# Reading a nanobody's interface with a polyketide cyclase

The target is a TcmI family type II polyketide cyclase from an unclassified Streptomyces, and the binder is a nanobody of 118 residues.

Target sequence: MQYTLIVARMDPQDTDRVADIWAESDATDLPHLVGVQHRRLFQYQGLYFQLIGSEERIGDRIEEVRGHELFQDVNEKLKPHIGAYDPQTWHSPADAMAKEFYSWNA

Starting design: QVQLVESGGGLVQAGGSLRLSCAASGSISSVNMYGWYRQAPGKERELVAAIDTTRGGTYYADSVKGRFTISRDNAKNTVYLQMNSLKPEDTAVYYCAATVFSQPTSYWGQGTQVTVSS

Predicted complex (target, then binder):
């Protein structure tokens, strides 16, 4: 199981709408196309956190599926709600992904 | 798919001006931000200017503030970079990028050469 944590900005009042958008998308084939097995969304003081569990690194899978209509559809719906953590430092998609520096399993 | 086509590059003398254009087509309704990046030989690609399509903000590298202006024509789906008071240090290939933040990914044009002679 690979874990990816995406960090972005979101208006705290948009949590229900963003959850609905992801629920609609997760009911399609898109999670299988990207290889997503687990999705958890968190909001804290205007920060948006998406924790993704997958068998493979999702960054490579995103590059393979980013032309797919299901991928475009969810992103179009999220566009008014999700912004960059820091647009001025954006060089690549990796700048939105947190670096894991510790893990432990029971 | 998002397609980006840059134009407007060329050779210009120091102190001169150029306007770059980036025509965006395809599935562009999901794009959060357009950016201009540049890469000189032997250097890493760097952000020059960006425009947020959702929140309306513009952003500039310190090296170009006051000289370059990014703008967008929504009707033409075209992003512009007005480059004034050009310096030899601005010589690079300039790339347009379209970025989606939510999953995240960036789409890139093929670049346009800008050469500033002294």
């Amino acid at each position: 199981m690979q874990y990816t944590l995406i960090v972005a900005r979101m208006d705290p009042q948009d949590t229900d709408r963003v959850a609905d958008i992801w629920a609609e998308s997760d009911a399609t084939d898109l999670p299988h196309l990207v290889g997503v097995q687990h999705r958890r969304l968190f909001q804290y003081q205007g920060l948006y956190f998406q924790l993704i569990g997958s068998e493979e690194r999702i960054g490579d899978r995103i590059e393979e599926v980013r032309g797919h209509e299901l991928f475009q559809d969810v992103n179009e719906k999220l566009k008014p709600h999700i912004g960059a953590y820091d647009p001025q430092t954006w060089h690549s998609p990796a700048d939105a992904m947190a670096k894991e520096f510790y893990s432990w399993n029971a | 798919q998002v397609q980006l086509v840059e134009s407007g590059g060329g050779l210009v003398q120091a102190g001169g001006s150029l306007r770059l254009s980036c025509a965006a087509s395809g599935s562009i309704s999901s794009v959060n931000m357009y950016g201009w990046y540049r890469q000189a030989p032997g250097k890493e690609r760097e952000l020059v200017a960006a425009i947020d399509t959702t929140r309306g903000g513009t952003y500039y590298a310190d090296s170009v503030k006051g000289r370059f202006t990014i703008s967008r024509d929504n009707a033409k789906n075209t992003v512009y970079l007005q480059m004034n008071s050009l310096k030899p240090e601005d010589t690079a290939v300039y790339y347009c990028a379209a970025t989606v933040f939510s999953q995240p990914t960036s789409y890139w044009g093929q670049g346009t050469q800008v050469t500033v002679s002294s």

Numbering runs sequentially along each chain, without an antibody scheme. Every structure and change in binding here comes from computation, not experiment.

The binder's CDR3 lies against the target's Trp22, Phe71, Asn75 and Trp90, and its far end hydrogen-bonds to target Glu63 and Arg66. CDR1 follows the target helix from Gln72 to Lys79. CDR2 and the framework meet target Pro80 and the loop bearing Pro87, Gln88 and Trp90.

Each mutant is built on and compared with the incumbent, the best design so far. Substitutions are always in the binder.

## 1. p.Asn32Leu and p.Thr53Ile

Were the binder to take on p.Asn32Leu and p.Thr53Ile, the predicted result would be a large loss of binding. In CDR1, Asn32 hydrogen-bonds to the backbone of target Lys79 and Ile82, while Thr53 in CDR2 only grazes Lys79. Both replacements remove polar groups, but the mutant cannot be placed reliably, and their effects are inseparable.

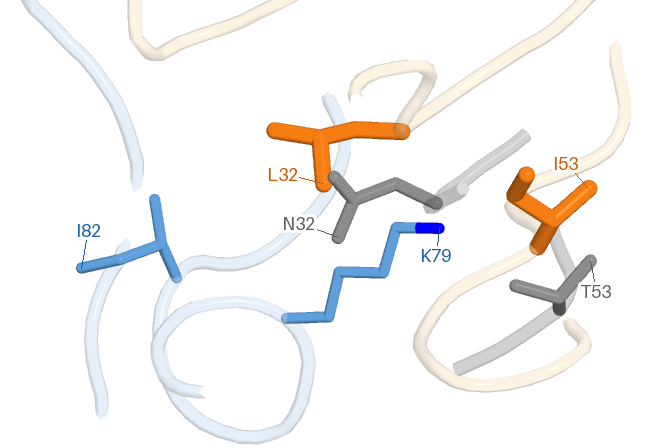
The p.Asn32Leu and p.Thr53Ile substitutions near target Lys79 and Ile82, with old side chains gray, new ones orange and target residues blue. Only one of the repeated predictions is pictured each time, with dashes for its possible hydrogen bonds; some don't hold up in repeat predictions, and the text doesn't count them.

## 2. p.Asn32Ser and p.Gln103Lys

For p.Asn32Ser with p.Gln103Lys, the prediction is strongly unfavorable. No dependable pose emerges. Serine may be too short for Asn32's backbone bonds. In CDR3, Gln103 lies against target Trp22 and Phe71 and hydrogen-bonds to Asn75, a setting that may not suit a charge.

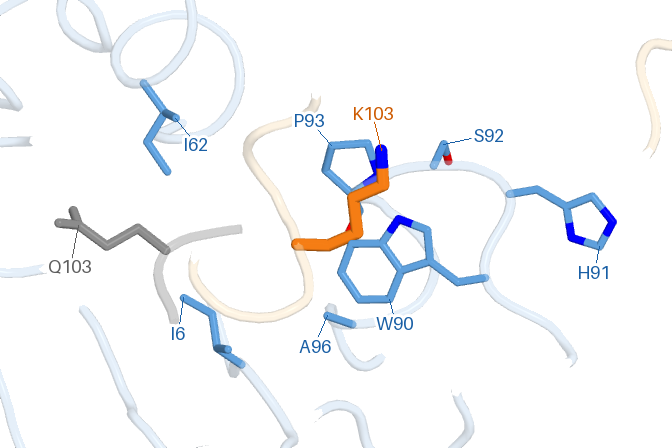
The p.Gln103Lys substitution, laid onto the earlier design's pose, with target Ile6, Ile62, Trp90 and Pro93.

## 3. p.Ser27Gly and p.Ser29Asn

What p.Ser27Gly and p.Ser29Asn do to predicted binding is improve it. Both sit in CDR1. Gly27 retains only a trace of serine's contact with target Gln72. Asn29 still touches target Glu76 but gives up Ser29's hydrogen bonds to Glu76 and Lys79. These contacts do not explain the gain, though glycine might let the loop settle more comfortably. Both substitutions enter the incumbent.

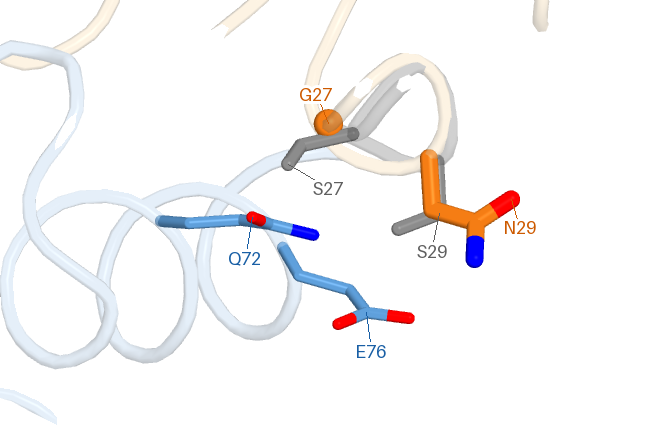
The p.Ser27Gly and p.Ser29Asn substitutions beside target Gln72 and Glu76.

## 4. p.Pro104Val

My read on p.Pro104Val is a probable loss in predicted affinity. In CDR3, Pro104 nestles among target Ile6, Trp90, Pro93, Ala96 and Met97. Valine keeps these neighbors except Trp90. Binder Gln103 also leaves target Trp22, and binder Ser106 loses its hydrogen bond to Trp90. Proline's ring may shape the loop as well as fill the pocket.

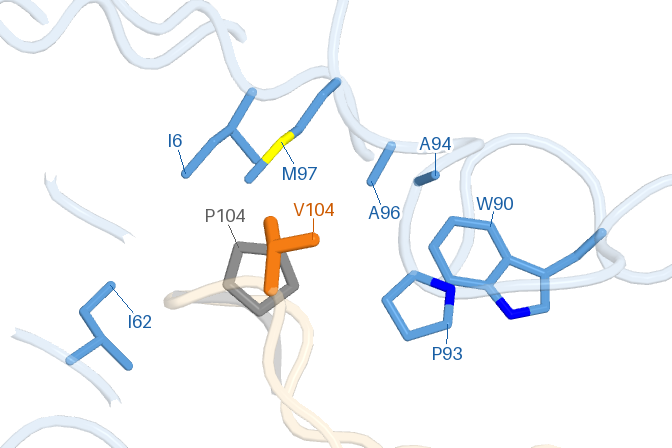
The p.Pro104Val substitution among target Ile6, Trp90, Pro93, Ala96 and Met97.

## 5. p.Ser30Thr

It seems that p.Ser30Thr is inconsequential for predicted binding. This CDR1 serine rests against target Asn75 and Glu76, and threonine also reaches Gln72. The extra methyl group apparently adds too little to matter, so serine stays.

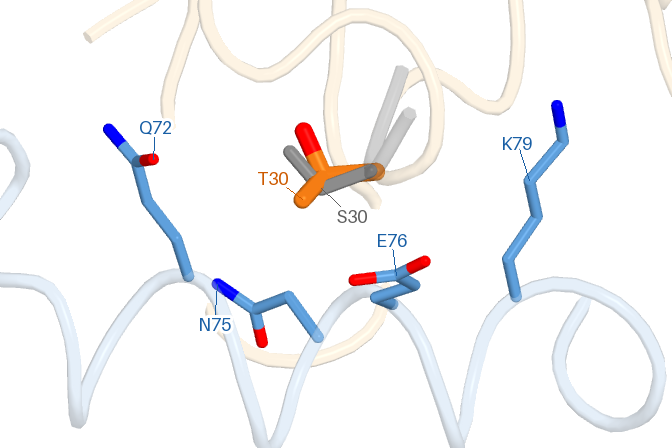
The p.Ser30Thr substitution beside target Gln72, Asn75 and Glu76.

## 6. p.Asn29Ser and p.Gln103Lys

Introducing p.Asn29Ser and p.Gln103Lys would bring a large predicted loss of binding. The pose becomes uncertain. Serine merely restores the starting residue facing target Glu76, whereas lysine again replaces a neutral amide beside target Trp22, Phe71 and Asn75. Its recurrence makes Lys103 the likelier cause, although it is not tested alone.

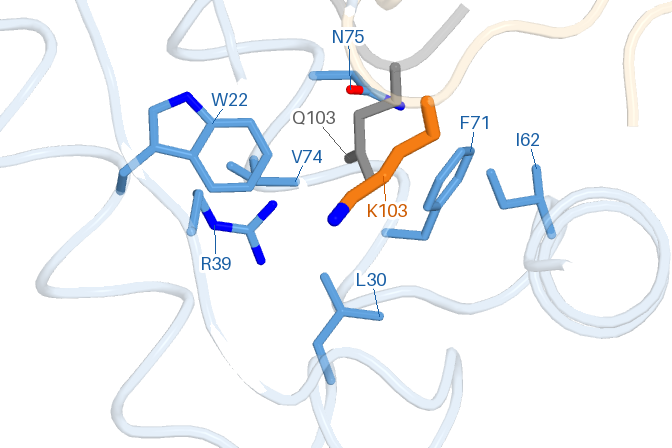
The p.Gln103Lys substitution with target Trp22, Phe71 and Asn75.

## 7. p.Val31Leu and p.Val100Asp

The computed verdict on p.Val31Leu with p.Val100Asp is strongly unfavorable. Val31 in CDR1 bonds through its backbone to target Lys79, and Val100 in CDR3 leans on target Asn75. Leucine could shift that backbone, or aspartate could bury a charge, but without a trustworthy pose both ideas are speculative.

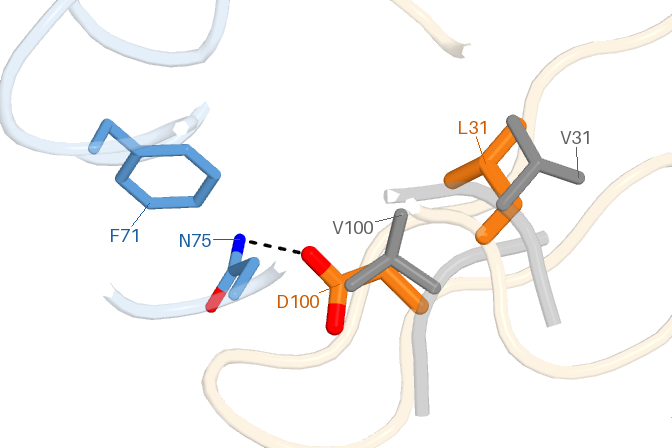
The p.Val31Leu and p.Val100Asp substitutions with target Phe71 and Asn75.

## 8. p.Asn29Asp and p.Asn32Met

What p.Asn29Asp and p.Asn32Met do to modelled binding is essentially nothing. Asp29 keeps contact with target Glu76, putting like charges close together. Met32 trades the backbone hydrogen bonds for packing against target Leu78, Lys79 and Ile82, and binder Thr105 draws against target Arg66. A flexible, unbranched side chain can apparently stand in for Asn32, at least in this pairing. Neither substitution is kept.

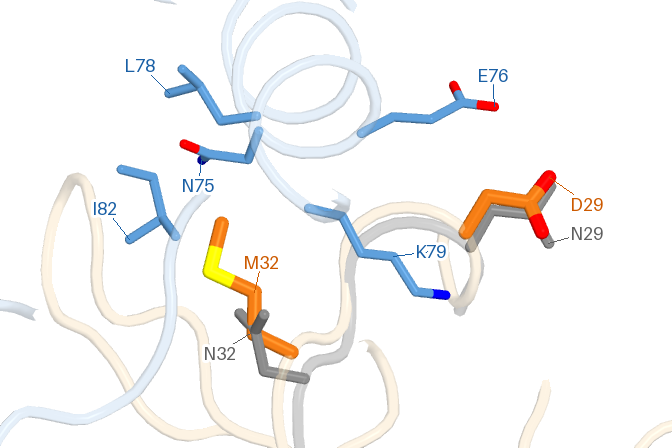
The p.Asn29Asp and p.Asn32Met substitutions near target Glu76, Leu78, Lys79 and Ile82.

## 9. p.Thr53Asn and p.Tyr107Val

I read p.Thr53Asn with p.Tyr107Val as a large loss in expected affinity. Position 53 loses its faint contact with target Lys79. In CDR3, Val107 still touches target Arg66 but cannot make tyrosine's hydrogen bond to its backbone, and binder Thr105 stops bonding to Arg66 too. That loosening plausibly outweighs a new backbone bond from binder Asn29 to Lys79, though Asn53 may also contribute.

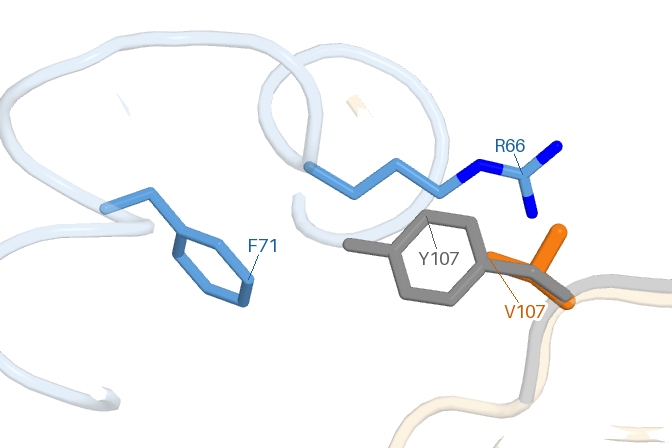
The p.Tyr107Val substitution beside target Arg66 and Phe71.

## 10. p.Met33Leu and p.Thr99Ile

The pair p.Met33Leu and p.Thr99Ile appears unfavorable to predicted binding. Met33 in CDR1 and Thr99 in CDR3 both meet target Trp90. Ile99 still does, but Leu33 only brushes target Pro87. Binder Thr105 and Ser106 lose their hydrogen bonds to target Arg66 and Trp90, respectively, suggesting that the new shapes nudge CDR3 aside.

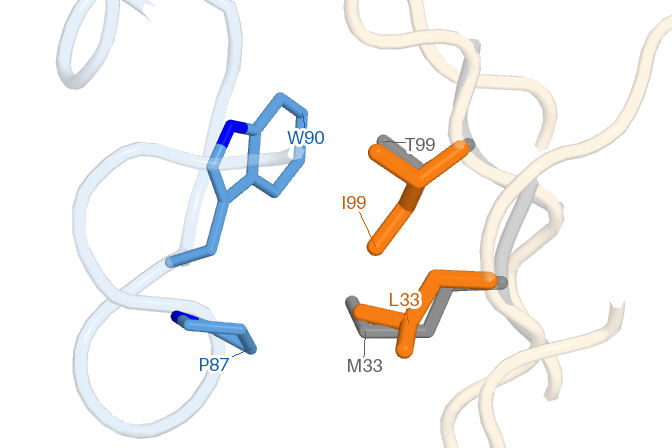
The p.Met33Leu and p.Thr99Ile substitutions near target Pro87 and Trp90.

## 11. p.Asn32Phe and p.Val100Leu

Were the binder to adopt p.Asn32Phe and p.Val100Leu, predicted binding would fall sharply. Phe32 touches target Lys79 and Ile82 without hydrogen bonding, and Leu100 moves from target Asn75 to Phe71. Binder Tyr37 switches its bond from the backbone of target Trp90 to that of His91, while binder Phe101 and Ser102 leave target Gly83 and Leu78. The added bulk seems to shift the whole interface.

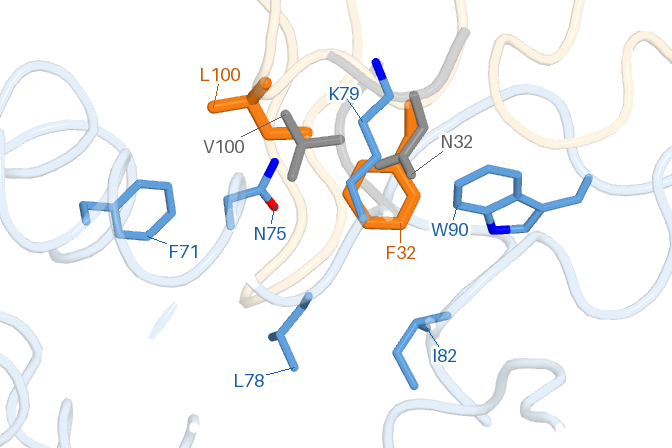
The p.Asn32Phe and p.Val100Leu substitutions with target Phe71, Asn75, Lys79 and Ile82.

## 12. p.Asn32Tyr and p.Tyr107Asp

For p.Asn32Tyr with p.Tyr107Asp, the forecast is strongly unfavorable. No reliable arrangement is found. Tyrosine may crowd target Lys79 and Ile82. Aspartate might look attractive beside target Arg66, but it lacks the ring and reach with which Tyr107 engages that residue. Either change could be responsible.

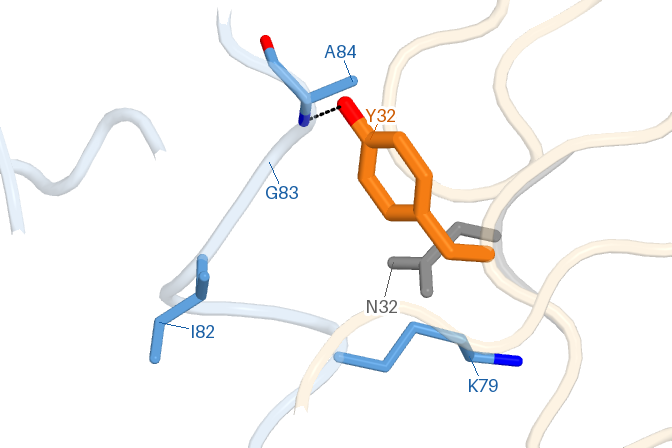
The p.Asn32Tyr substitution near target Lys79, Ile82, Gly83 and Ala84.

## 13. p.Pro104Phe and p.Ser106Glu

What these CDR3 substitutions, p.Pro104Phe and p.Ser106Glu, do to computed binding is reduce it greatly. Phe104 keeps target Ile6, Pro93 and Met97 but loses Trp90 and Ala96. Glu106 preserves the backbone bond to target Arg66, yet exchanges serine's bond to Trp90 for contact with Pro93. Binder Thr105 also loses its bond to Arg66. The larger residues probably unseat this stretch.

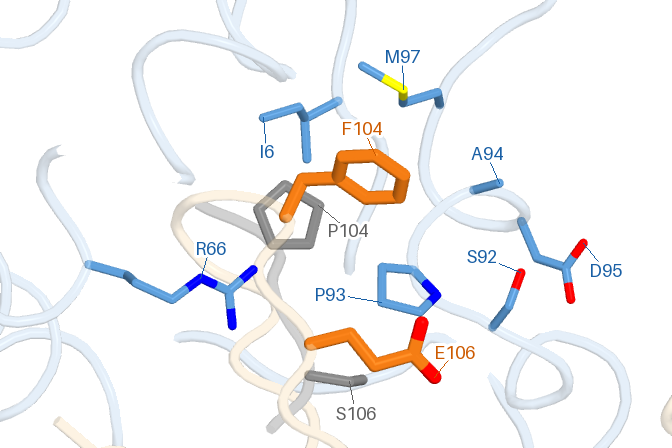
The p.Pro104Phe and p.Ser106Glu substitutions with target Ile6, Arg66, Pro93 and Met97.

## 14. p.Ser106Pro

My read on p.Ser106Pro is a probable drop in modelled affinity. Proline keeps the backbone bond to target Arg66 and touches Pro93 and Ala94, but has no hydroxyl for Trp90. Despite new contacts elsewhere, binder Thr99 leaves target Trp90, Pro104 leaves target Pro93, and Gln103 stops bonding to target Asn75. The constrained backbone may distort CDR3.

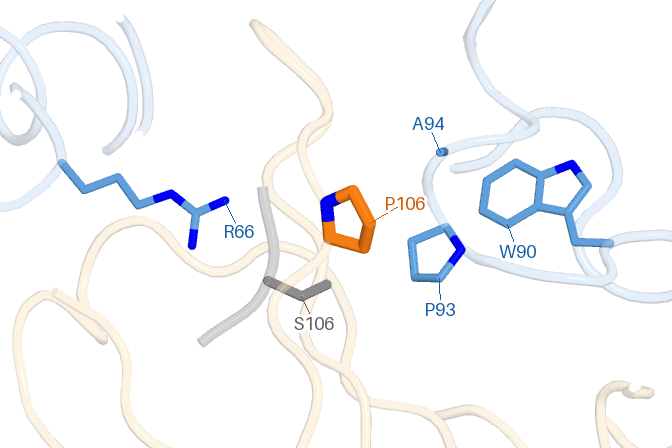
The p.Ser106Pro substitution with target Arg66, Trp90, Pro93 and Ala94.

## 15. p.Tyr59Leu

It seems that p.Tyr59Leu makes little difference to predicted binding. Leucine covers target Pro87 and Gln88 as the CDR2 tyrosine does, suggesting that an aromatic ring is optional here. Binder Asn29 gains a backbone bond to target Lys79, while binder Met33 leaves target Trp90. The incumbent keeps tyrosine.

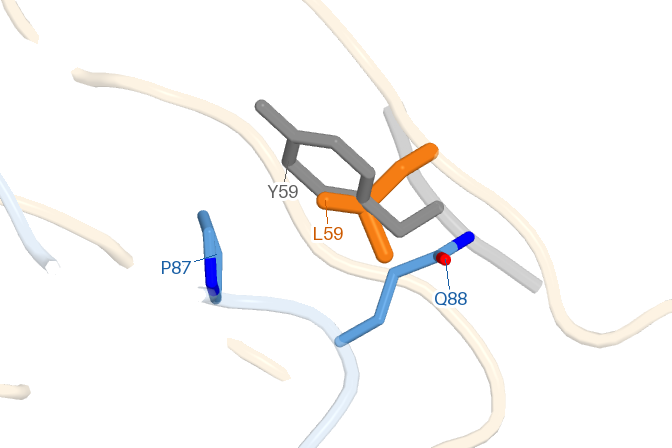
The p.Tyr59Leu substitution beside target Pro87 and Gln88.

## 16. p.Asn32Arg

Were the binder to carry p.Asn32Arg, a large loss of binding would be expected. The complex cannot be modelled with confidence, and here position 32 alone is responsible. Arginine is a good hydrogen-bond donor, but its size and its positive charge near target Lys79 may keep it from taking asparagine's place.

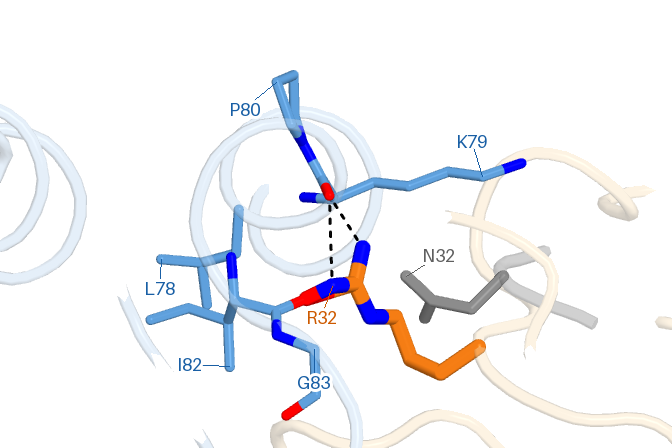
The p.Asn32Arg substitution near target Leu78, Lys79, Pro80 and Ile82.

## 17. p.Thr99Ser

For p.Thr99Ser, the prediction is no real effect. Serine maintains this CDR3 position's contact with target Trp90 and adds a hydrogen bond to it. That bond may simply offset the missing methyl group, and threonine stays.

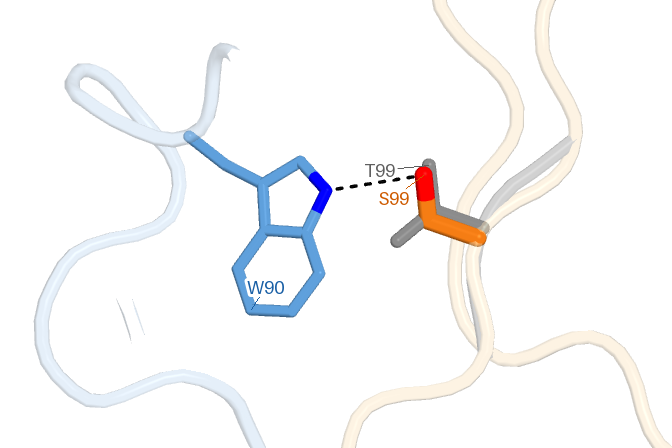
The p.Thr99Ser substitution beside target Trp90.

## 18. p.Ser30Tyr

What p.Ser30Tyr does to predicted binding is improve it. The CDR1 tyrosine keeps target Asn75 and Glu76 and extends to Gln72. Threonine reaches the same residues without benefit, so the ring's broader coverage of the helix is a plausible reason. Binder Tyr60 gains a backbone bond to target Gln88, and binder Thr105 settles against target Ile62 and Arg66. Meanwhile, binder Asn32 loses its bond to target Lys79, and binder Ser102 leaves target Leu78. This mutant becomes the incumbent.

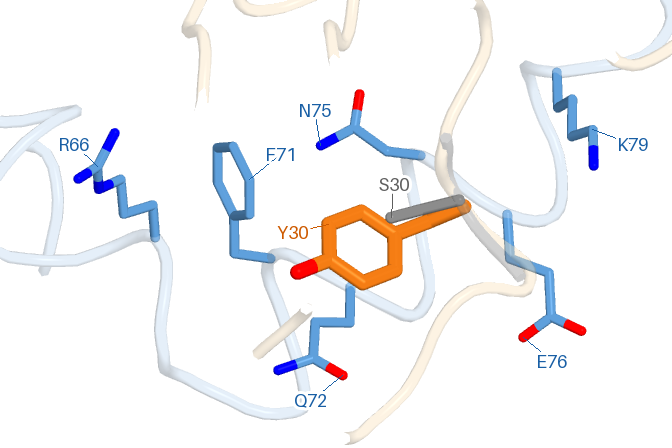
The p.Ser30Tyr substitution beside target Gln72, Asn75 and Glu76.

## What this target wants from a binder

The best design carries p.Ser27Gly, p.Ser29Asn and p.Ser30Tyr. It is predicted to bind far better than the start, with a confidently modelled interface.

Final design: QVQLVESGGGLVQAGGSLRLSCAASGGINYVNMYGWYRQAPGKERELVAAIDTTRGGTYYADSVKGRFTISRDNAKNTVYLQMNSLKPEDTAVYYCAATVFSQPTSYWGQGTQVTVSS

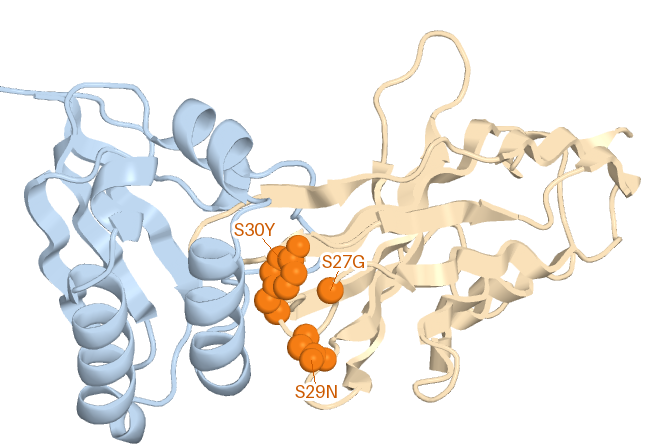
The final complex, with the target pale blue, the binder pale orange and side chains that differ from the start as orange spheres.

The predictions favor leaving the binder's CDR3 intact. Compact Pro104 suits the hydrophobic pocket around target Ile6, Trp90 and Met97. Neutral Gln103 lies against target Trp22 and Phe71 while bonding to Asn75. Small, polar Thr105 and Ser106 join aromatic Tyr107 in holding target Arg66. Binder Phe101 and Ser102 also make central contacts, though their alternatives are untested.

In CDR1, the predictions favor a broad aromatic side chain at 30 against the target helix, and Gly27 and Asn29 as a pair. Position 32 suits asparagine, which bonds to the backbone of target Ile82, or possibly flexible methionine. Leucine at 59, covering target Pro87 and Gln88, and serine at 99, beside target Trp90, are each tolerated.

The predictions argue against arginine at binder position 32, valine at 104 and proline at 106. Evidence from paired substitutions also cautions against leucine, serine or aromatic rings at 32, lysine at 103, extra bulk at 104 or 106, and replacing Val100 or Tyr107. Above all, they favor keeping CDR3 seated between target Arg66 and Trp90 while CDR1 covers the neighboring helix.